# Designing a nanobody against dihydrofolate reductase

The target is dihydrofolate reductase from the Bacteroidota/Chlorobiota group.

Target sequence: MVKEKLKRIIISAVSANGVIGSNNKIPWHSKEELKHFKNTTFGHPVLMGRKTFQSLDNVLEGRLNIVISARKITDKNVLTFSSVGKAYQYLRKNKYEKVYICGGGRIYRNTVRHAEEMIISWMNFNTQGNIYFPKINKAKWKIINEEQFKDFVVKYYLRI

Starting nanobody, numbered sequentially along the chain: QVQLQESGGGLVQPGGSLRLSCAASGSIDDDNYMGWYRQDPGKGRELVALILDGGKTDYAGSVKGRFTISRDNAKNTVYLEMSSLKPEDTAVYYCNAKLETSWYRTINFWGQGTQVTVSS

The predicted pose of the binder on its target:
Amino acid sequence: MVKEKLKRIIISAVSANGVIGSNNKIPWHSKEELKHFKNTTFGHPVLMGRKTFQSLDNVLEGRLNIVISARKITDKNVLTFSSVGKAYQYLRKNKYEKVYICGGGRIYRNTVRHAEEMIISWMNFNTQGNIYFPKINKAKWKIINEEQFKDFVVKYYLRI
Amino acid sequence: QVQLQESGGGLVQPGGSLRLSCAASGSIDDDNYMGWYRQDPGKGRELVALILDGGKTDYAGSVKGRFTISRDNAKNTVYLEMSSLKPEDTAVYYCNAKLETSWYRTINFWGQGTQVTVSS
Repeated sequence: MVKEKLKRIIISAVSANGVIGSNNKIPWHSKEELKHFKNTTFGHPVLMGRKTFQSLDNVLEGRLNIVISARKITDKNVLTFSSVGKAYQYLRKNKYEKVYICGGGRIYRNTVRHAEEMIISWMNFNTQGNIYFPKINKAKWKIINEEQFKDFVVKYYLRI
Repeated sequence: QVQLQESGGGLVQPGGSLRLSCAASGSIDDDNYMGWYRQDPGKGRELVALILDGGKTDYAGSVKGRFTISRDNAKNTVYLEMSSLKPEDTAVYYCNAKLETSWYRTINFWGQGTQVTVSS
């Protein structure tokens, strides 16, 4: 039997009141959190929605950039798929071990039901915004590790 | 202001070795990528190697196993050890530093380039 070897990992930064965005932008700045994101994802595929990708100044270098979009994005370092399922099929066929799911809100909502892990940076402040991280069902998720930073705590979740 | 100064280029025979160095002056060391790109005449710059301040690396497929990137964060210097050089490695090699100041902004700094020529 072929076990599924692709581990699907949500990674996100979330305010204390659950905000991940305001008008398609992250409404805060944390250099330490950006460094955590970079160090965690480097060398692995990253998967995001079109609007999240378009908000970047540059592709996420050192990582295979996967964008969910009906339109192909012309960049040799970017792969485009019309659905998350098609992206997973590609990654399994090419024997990738992990994919980090990086948002935005629609992508998180569509992937939380099948991700095996989540790595969430909980910022220590509230902020105003109109895009929220999906409600976490505590019956389906166990915190297995925490890492404290000055302005946030990273919590590592495993699906029960 | 950040300035990048490459050194170590030159003429070498096929199969030979070179070591490139790139010294950075100014404040660029936190949360950055450093790396090497190369450019043939009439073509765009292509990635050769990247290294994070934590030491993780990424290489172009064409140089994997022959080139090694390393960095000394205390000196703000990155090195490219090139071995088993081939004529197709002939190019101008550029040092690059990228400073990600936010999710939405990356500042790029480039050196002026150093020529590597592999020829019999």

Every structure and binding effect here is predicted by computer, not measured at the bench.

## The surface around the target's Phe42

We begin by swapping the nanobody's tyrosine 33 to isoleucine and aspartate 58 to tyrosine. Tyr33, in CDR1, lies against the target's Lys38, Phe42 and Glu61 and hydrogen-bonds to Arg63. Asp58, in CDR2, meets the target's Phe42 and Gly62.

The pair is predicted to be advantageous and becomes the running best. Ile33 keeps only the target's Lys38, while Tyr58 retains both partners. An uncharged side chain may suit the target's Phe42 better than a carboxylate, though either swap could be responsible.

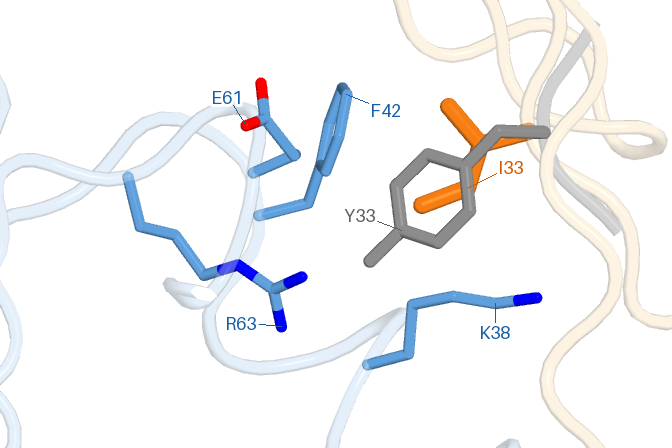
Tyrosine 33 to isoleucine near the target's Lys38, Phe42, Glu61 and Arg63, with the old side chain gray, the new one orange and target residues blue. Dashes in these pictures mark polar contacts in a single prediction; a bond that most other predictions lack is treated as absent in the text.

Within CDR2, we take leucine 52 to valine and threonine 57 to leucine. Leu52 rests on the target's Lys38 and Phe42, and Thr57 just brushes Phe42.

This is predicted to be damaging, so we set it aside. Val52 loses the target's Lys38 and Leu57 remains peripheral, although the nanobody's Ile33 now reaches Phe42. Valine may be too short to fill the space.

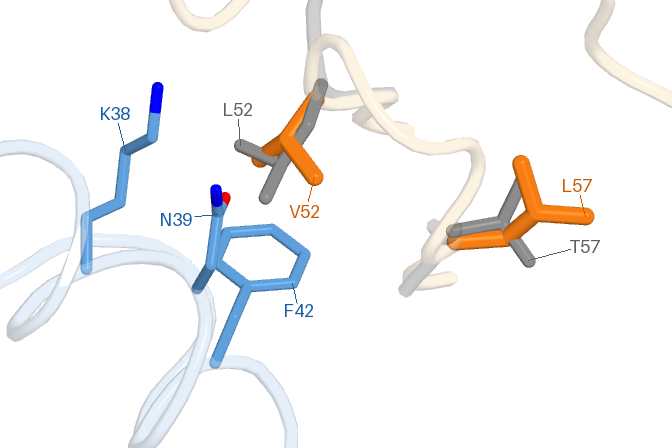
Leucine 52 to valine and threonine 57 to leucine, by the target's Lys38, Asn39 and Phe42.

## CDR3 and the target's helix

Next come aspartate 53 to lysine in CDR2, with serine 102 to aspartate and threonine 106 to proline in CDR3. Asp53 forms a salt bridge with the target's Lys35. Ser102 grazes the target's His29 and Leu34, and Thr106 its Asp57.

The prediction is that these are severely damaging, and we drop them. No reliable binding arrangement emerges, so we can only speculate: Lys53 could repel the target's Lys35, and proline could distort the loop.

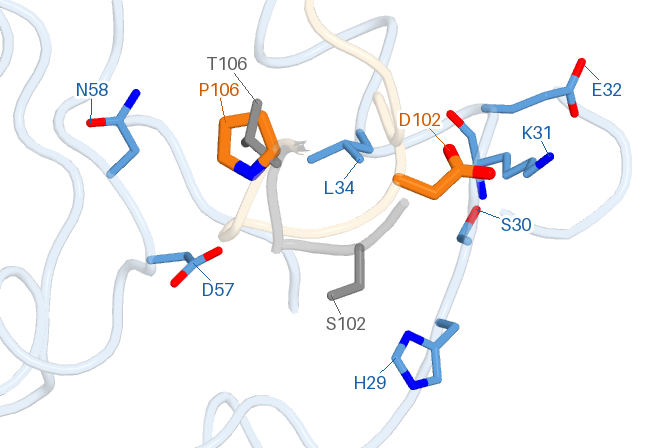
Threonine 106 to proline and serine 102 to aspartate, overlaid on the earlier design's pose near the target's His29, Leu34 and Asp57.

Now we swap glutamate 100 to proline, tryptophan 103 to arginine and tyrosine 104 to phenylalanine. Glu100 skims the target's Leu34, Lys38 and Arg63. Trp103 sits against the target's Ile26, Phe37, Thr52 and Leu56. Tyr104 contacts the target's Lys25, Ile26 and Ser55, hydrogen-bonding to the Ile26 backbone.

This set is predicted to be highly damaging and is discarded. Again the model cannot place the nanobody with confidence. Losing the tyrosine hydroxyl or stiffening the loop might matter, but we cannot single out a swap.

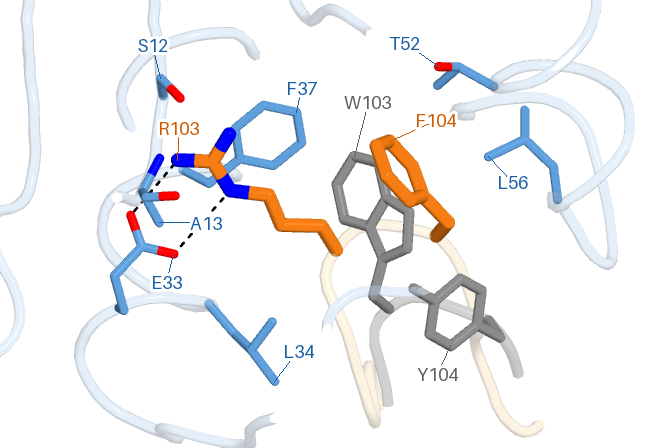
Tryptophan 103 to arginine and tyrosine 104 to phenylalanine, with target residues including Leu34, Phe37, Thr52 and Leu56.

Consider aspartate 29 to tryptophan with glutamate 100 to phenylalanine. Asp29, in CDR1, pairs with the target's Lys31, while Glu100 lies at the fringe of its Lys38 and Arg63.

A strongly damaging effect is predicted, and the running best stands. Trp29 finds no lasting partner, and Phe100 leans on the target's Lys38. The nanobody's Trp103 shifts toward the helix, and its Tyr104 loses the bond to Ile26. Removing acids from beside this positive surface is a plausible cause.

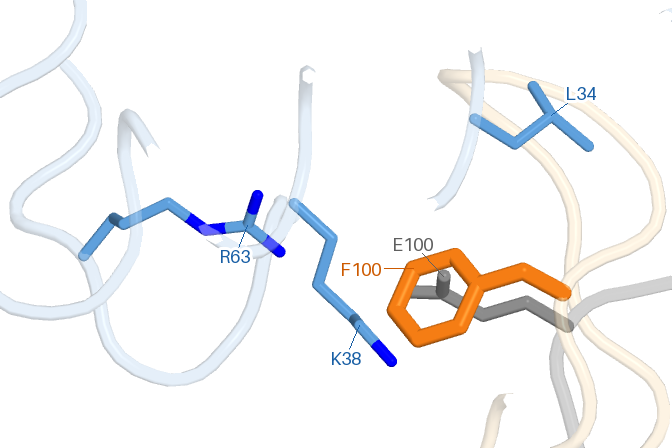
Glutamate 100 to phenylalanine, beside the target's Leu34, Lys38 and Arg63.

## The target's loops

Here we swap tyrosine 104 to glycine and asparagine 108 to tryptophan. Tyr104 holds the target's Lys25, Ile26 and Ser55, whereas Asn108 hardly reaches its Asn58.

These swaps are predicted to be very damaging and go no further. Gly104 makes a backbone hydrogen bond with the target's Asp57, and Trp108 settles on its Asn58. Apparently neither replaces the tyrosine's ring and hydroxyl.

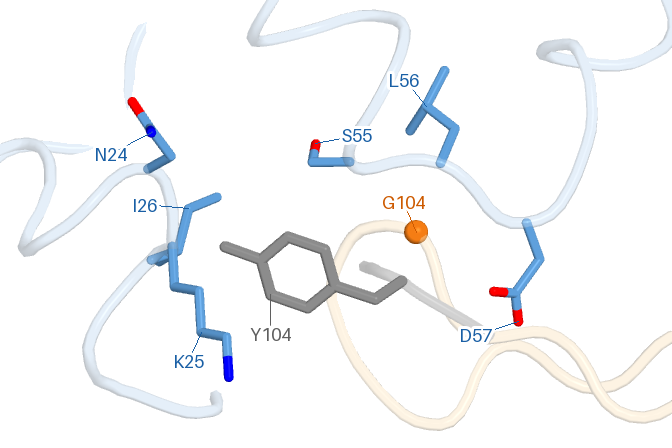
Tyrosine 104 to glycine, near the target's Lys25, Ile26, Ser55 and Asp57.

Our next design takes tyrosine 58 to leucine and arginine 105 to tyrosine. Tyr58 covers the target's Phe42 and Gly62, and Arg105 only skirts its Asp57.

The predicted effect is damaging, so we keep neither. Both positions retain their partners, and the nanobody's Asp53 even gains a salt bridge to the target's Lys38. The contacts do not explain the loss.

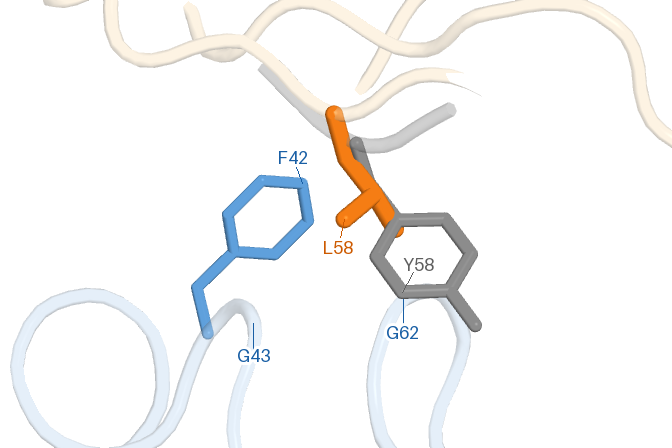
Tyrosine 58 to leucine, by the target's Phe42, Gly43 and Gly62.

We then combine leucine 52 to isoleucine, lysine 98 to isoleucine and tryptophan 103 to arginine. Leu52 touches the target's Lys38 and Phe42, CDR3's Lys98 touches its Glu61, and Trp103 occupies the greasy patch around its Ile26.

Together they are predicted to be advantageous, giving a new running best. Ile52 meets the target's Asn39 and Phe42, Ile98 stays on Glu61, and Arg103 lies along Ile26, Leu34 and Phe37. The nanobody's Ile33 gains Phe42 and its Thr106 bonds to Asp57, though its Arg105 nears the like-charged Lys25. Better packing may explain the gain, and arginine 103 evidently can be accommodated.

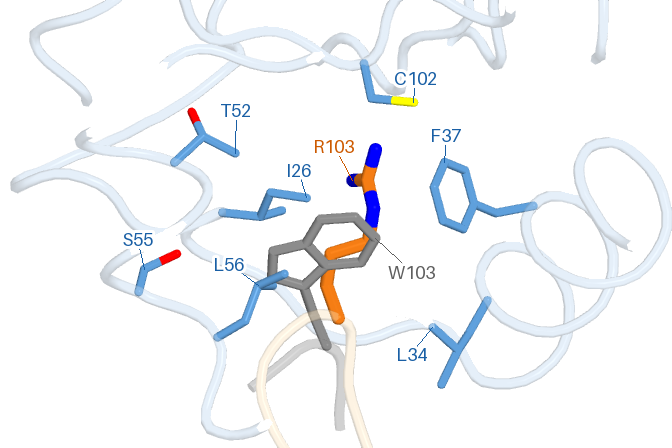
Tryptophan 103 to arginine, among the target's Ile26, Leu34, Phe37 and Leu56.

## Around the target's Glu61 and Arg63

Take tyrosine 58 to alanine with glutamate 100 to proline. In the running best, Tyr58 spans the target's Phe42, Gly43, Gly62 and Arg63, and Glu100 forms a salt bridge with that Arg63.

We leave this design behind, as it is predicted to be damaging. Ala58 reaches only the target's Phe42, and Pro100 trades the salt bridge for contact with Leu34. Hydrogen bonds from the nanobody's Tyr37 to Glu61 and Thr106 to Asp57 also vanish, suggesting a looser fit.

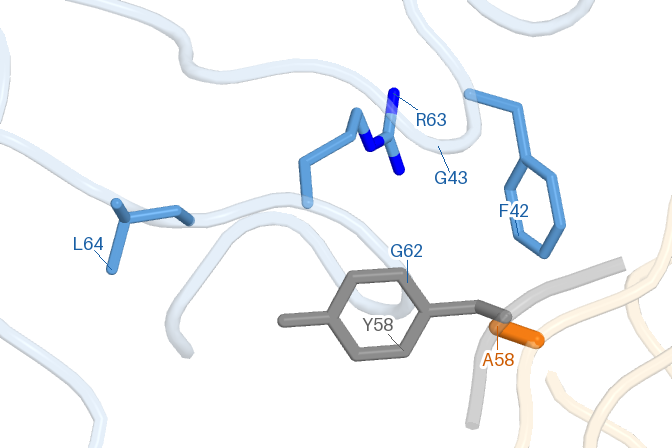
Tyrosine 58 to alanine, beside the target's Phe42, Gly43, Gly62 and Arg63.

Now it is aspartate 31 to asparagine, isoleucine 33 to phenylalanine and tyrosine 58 to leucine. CDR1's Asp31 touches the target's Lys35 and bonds through its own backbone to Lys38. Ile33 contacts the target's Lys38 and Phe42, and Tyr58 stretches from Phe42 to Arg63.

The trio is predicted to be damaging and is not retained. Asn31 and Phe33 keep their partners, Leu58 covers less of the target, and the nanobody's Thr106 loses its hydrogen bond. Giving up a negative charge near the target's lysines may contribute.

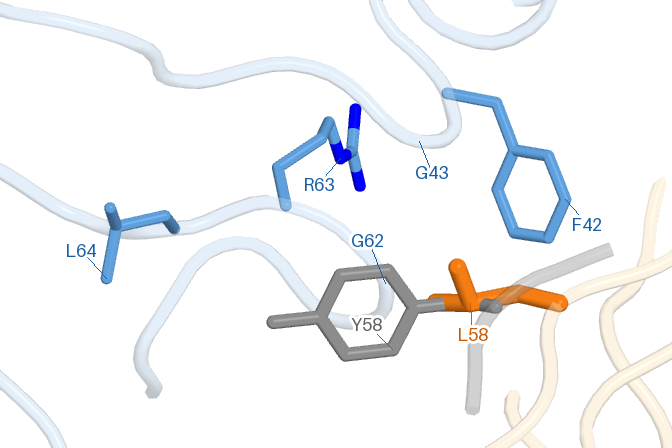
Tyrosine 58 to leucine, with the target's Phe42, Gly43, Gly62 and Arg63.

We try aspartate 29 to tyrosine and isoleucine 98 to arginine. Asp29 has its salt bridge to the target's Lys31, and Ile98 rests against its Glu61.

Damaging is the prediction, and the running best holds. Arg98 gains a salt bridge with the target's Glu61, and the nanobody's Asp31 picks up Lys31, but Tyr29 has no stable contact. New charge pairs, it seems, need not repay what is removed.

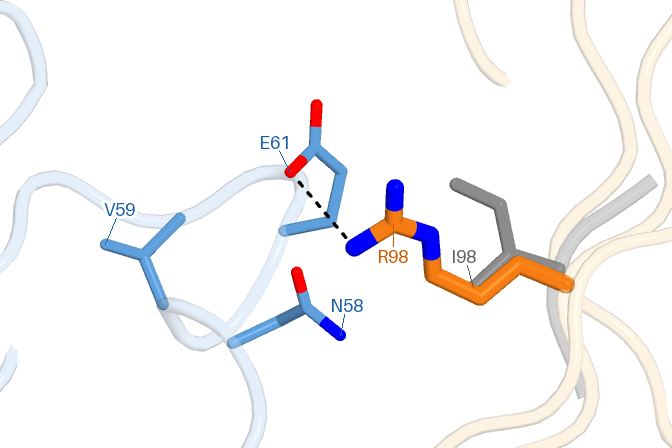
Isoleucine 98 to arginine, near the target's Asn58, Val59 and Glu61.

## The rim and the target's lysines

At the edges, we swap glycine 54 to asparagine and asparagine 108 to threonine. Gly54, in CDR2, has no consistent target contact, and Asn108 only brushes the target's Asn58.

This design is predicted to be advantageous and takes over as the running best. Asn54 grazes the target's Asn39, and Thr108 makes no lasting contact. The benefit may be indirect: the nanobody's Asp31 and Asp53 both form salt bridges with the target's Lys38, the former replacing a backbone bond.

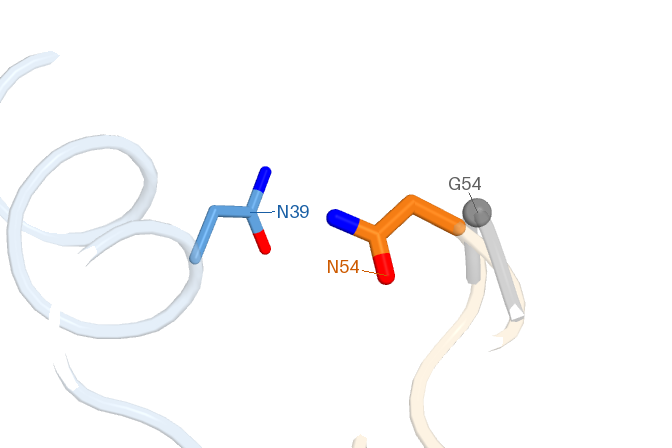
Glycine 54 to asparagine, next to the target's Asn39.

From there we take aspartate 31 to glutamate and serine 102 to isoleucine. Asp31 touches the target's Lys35 and pairs with its Lys38, while Ser102 skims its His29 and Leu34.

The swaps are predicted to be severely damaging, and we reject them. Glu31 contacts the target's Lys31 and Lys35 but holds Lys38 only by a backbone bond, and Ile102 presses on His29. The longer acid may misplace its charge, or isoleucine may crowd the loop.

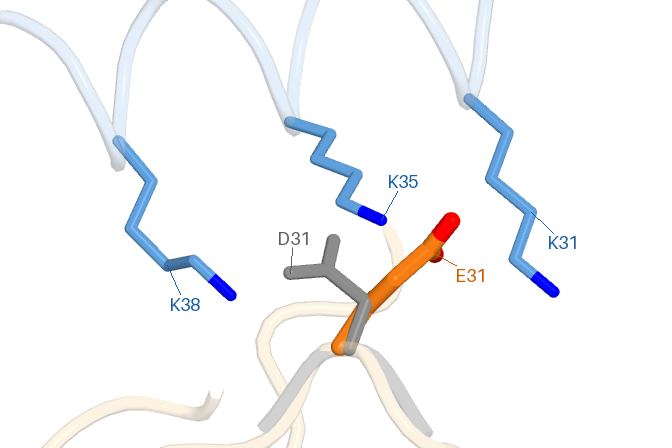
Aspartate 31 to glutamate, among the target's Lys31, Lys35 and Lys38.

## The patches at the target's Ile26 and Phe42

Next we pair tyrosine 58 to alanine with tyrosine 104 to tryptophan. Tyr58 spans the target's Phe42 to Arg63, and Tyr104 bonds to the backbones of its Ile26 and Asp57.

This is predicted to be damaging, so both tyrosines stay. Ala58 keeps the target's Phe42 and Gly62. Trp104 meets the target's Ile26, Thr52 and Leu56 but loses the Ile26 hydrogen bond, which extra bulk may not make up for.

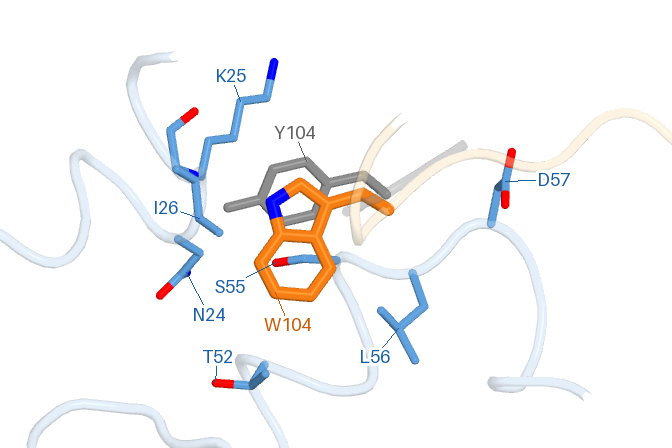
Tyrosine 104 to tryptophan, by the target's Lys25, Ile26, Thr52 and Leu56.

We swap tyrosine 58 to arginine and threonine 106 to glycine. Tyr58 lies over the target's Phe42 and the loop at Gly62, and the Thr106 backbone bonds to its Asp57.

A heavily damaging result is predicted, and we pass over it. Arg58 keeps only the target's Gly62, Gly106 loses the hydrogen bond, and the nanobody's Leu50 leaves Glu61, although its Arg105 pairs with Asp57. Uncovering Phe42 and loosening CDR3 are both plausible costs.

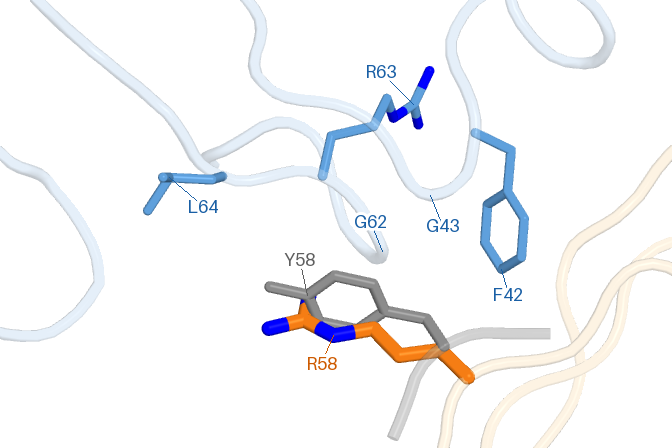
Tyrosine 58 to arginine, near the target's Phe42, Gly62 and Arg63.

Now we take tyrosine 58 to valine and arginine 103 to tyrosine. Tyr58 still spans the target's Phe42 to Arg63. Arg103 lies along the target's Ile26, Leu34 and Phe37, with a salt bridge to Glu33.

The pair is predicted to be advantageous, and we adopt it. Val58 holds the target's Phe42 and Gly62, while Tyr103 contacts Ile26 and Leu34 and hydrogen-bonds to Glu33. The nanobody's Leu50 gains Phe42, and its Thr106 gains Asn58. Tyrosine may suit this part-greasy, part-polar site, and compact valine may let neighbors close in, but we cannot divide the credit.

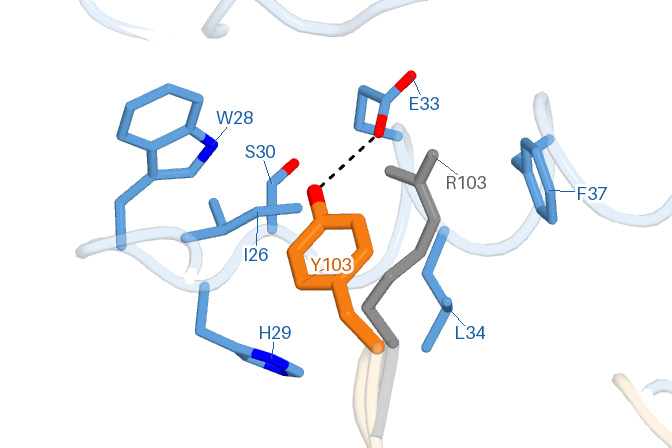
Arginine 103 to tyrosine, with the target's Ile26, Glu33, Leu34 and Phe37.

## The whole interface

That design is the best overall, predicted to be highly advantageous relative to the start, with a confidently modelled interface.

Its sequence is: QVQLQESGGGLVQPGGSLRLSCAASGSIDDDNIMGWYRQDPGKGRELVALIIDNGKTVYAGSVKGRFTISRDNAKNTVYLEMSSLKPEDTAVYYCNAILETSYYRTITFWGQGTQVTVSS

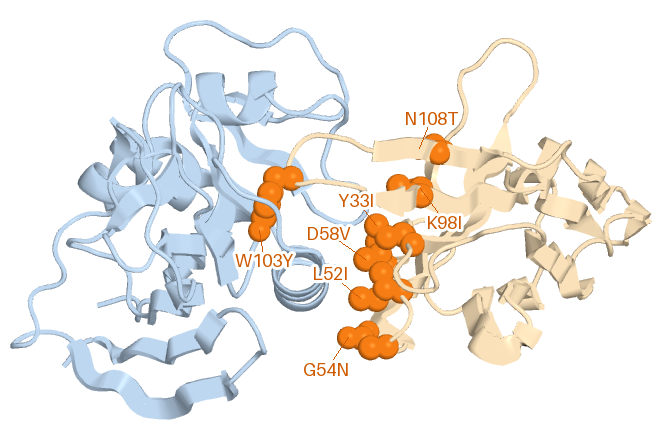
The final complex, with the target pale blue, the nanobody pale orange and side chains that differ from the start as orange spheres.

So what does this target want? Because swaps always came in groups, each preference is an inference.

Around the target's Phe42, the predictions favor a nonpolar nanobody cluster of Ile33, Leu50, Ile52 and Val58. Tyrosine also serves at 58, whereas designs with alanine, leucine or arginine there lose ground.

They favor acids facing the target's positive charges: Asp29 for Lys31, Asp31 and Asp53 for Lys35 and Lys38, and Glu100 for Arg63. The target's Glu61 is met by the nanobody's Ile98 and a hydrogen bond from framework Tyr37.

In CDR3, they favor Tyr103 against the target's Ile26, Leu34 and Glu33, Tyr104 bonded to the Ile26 backbone, and Thr106 bonded to Asp57. They argue against removing or lengthening the nanobody's acids, replacing its Ser102 or Tyr104, and putting proline or glycine at the CDR3 positions where we tried them.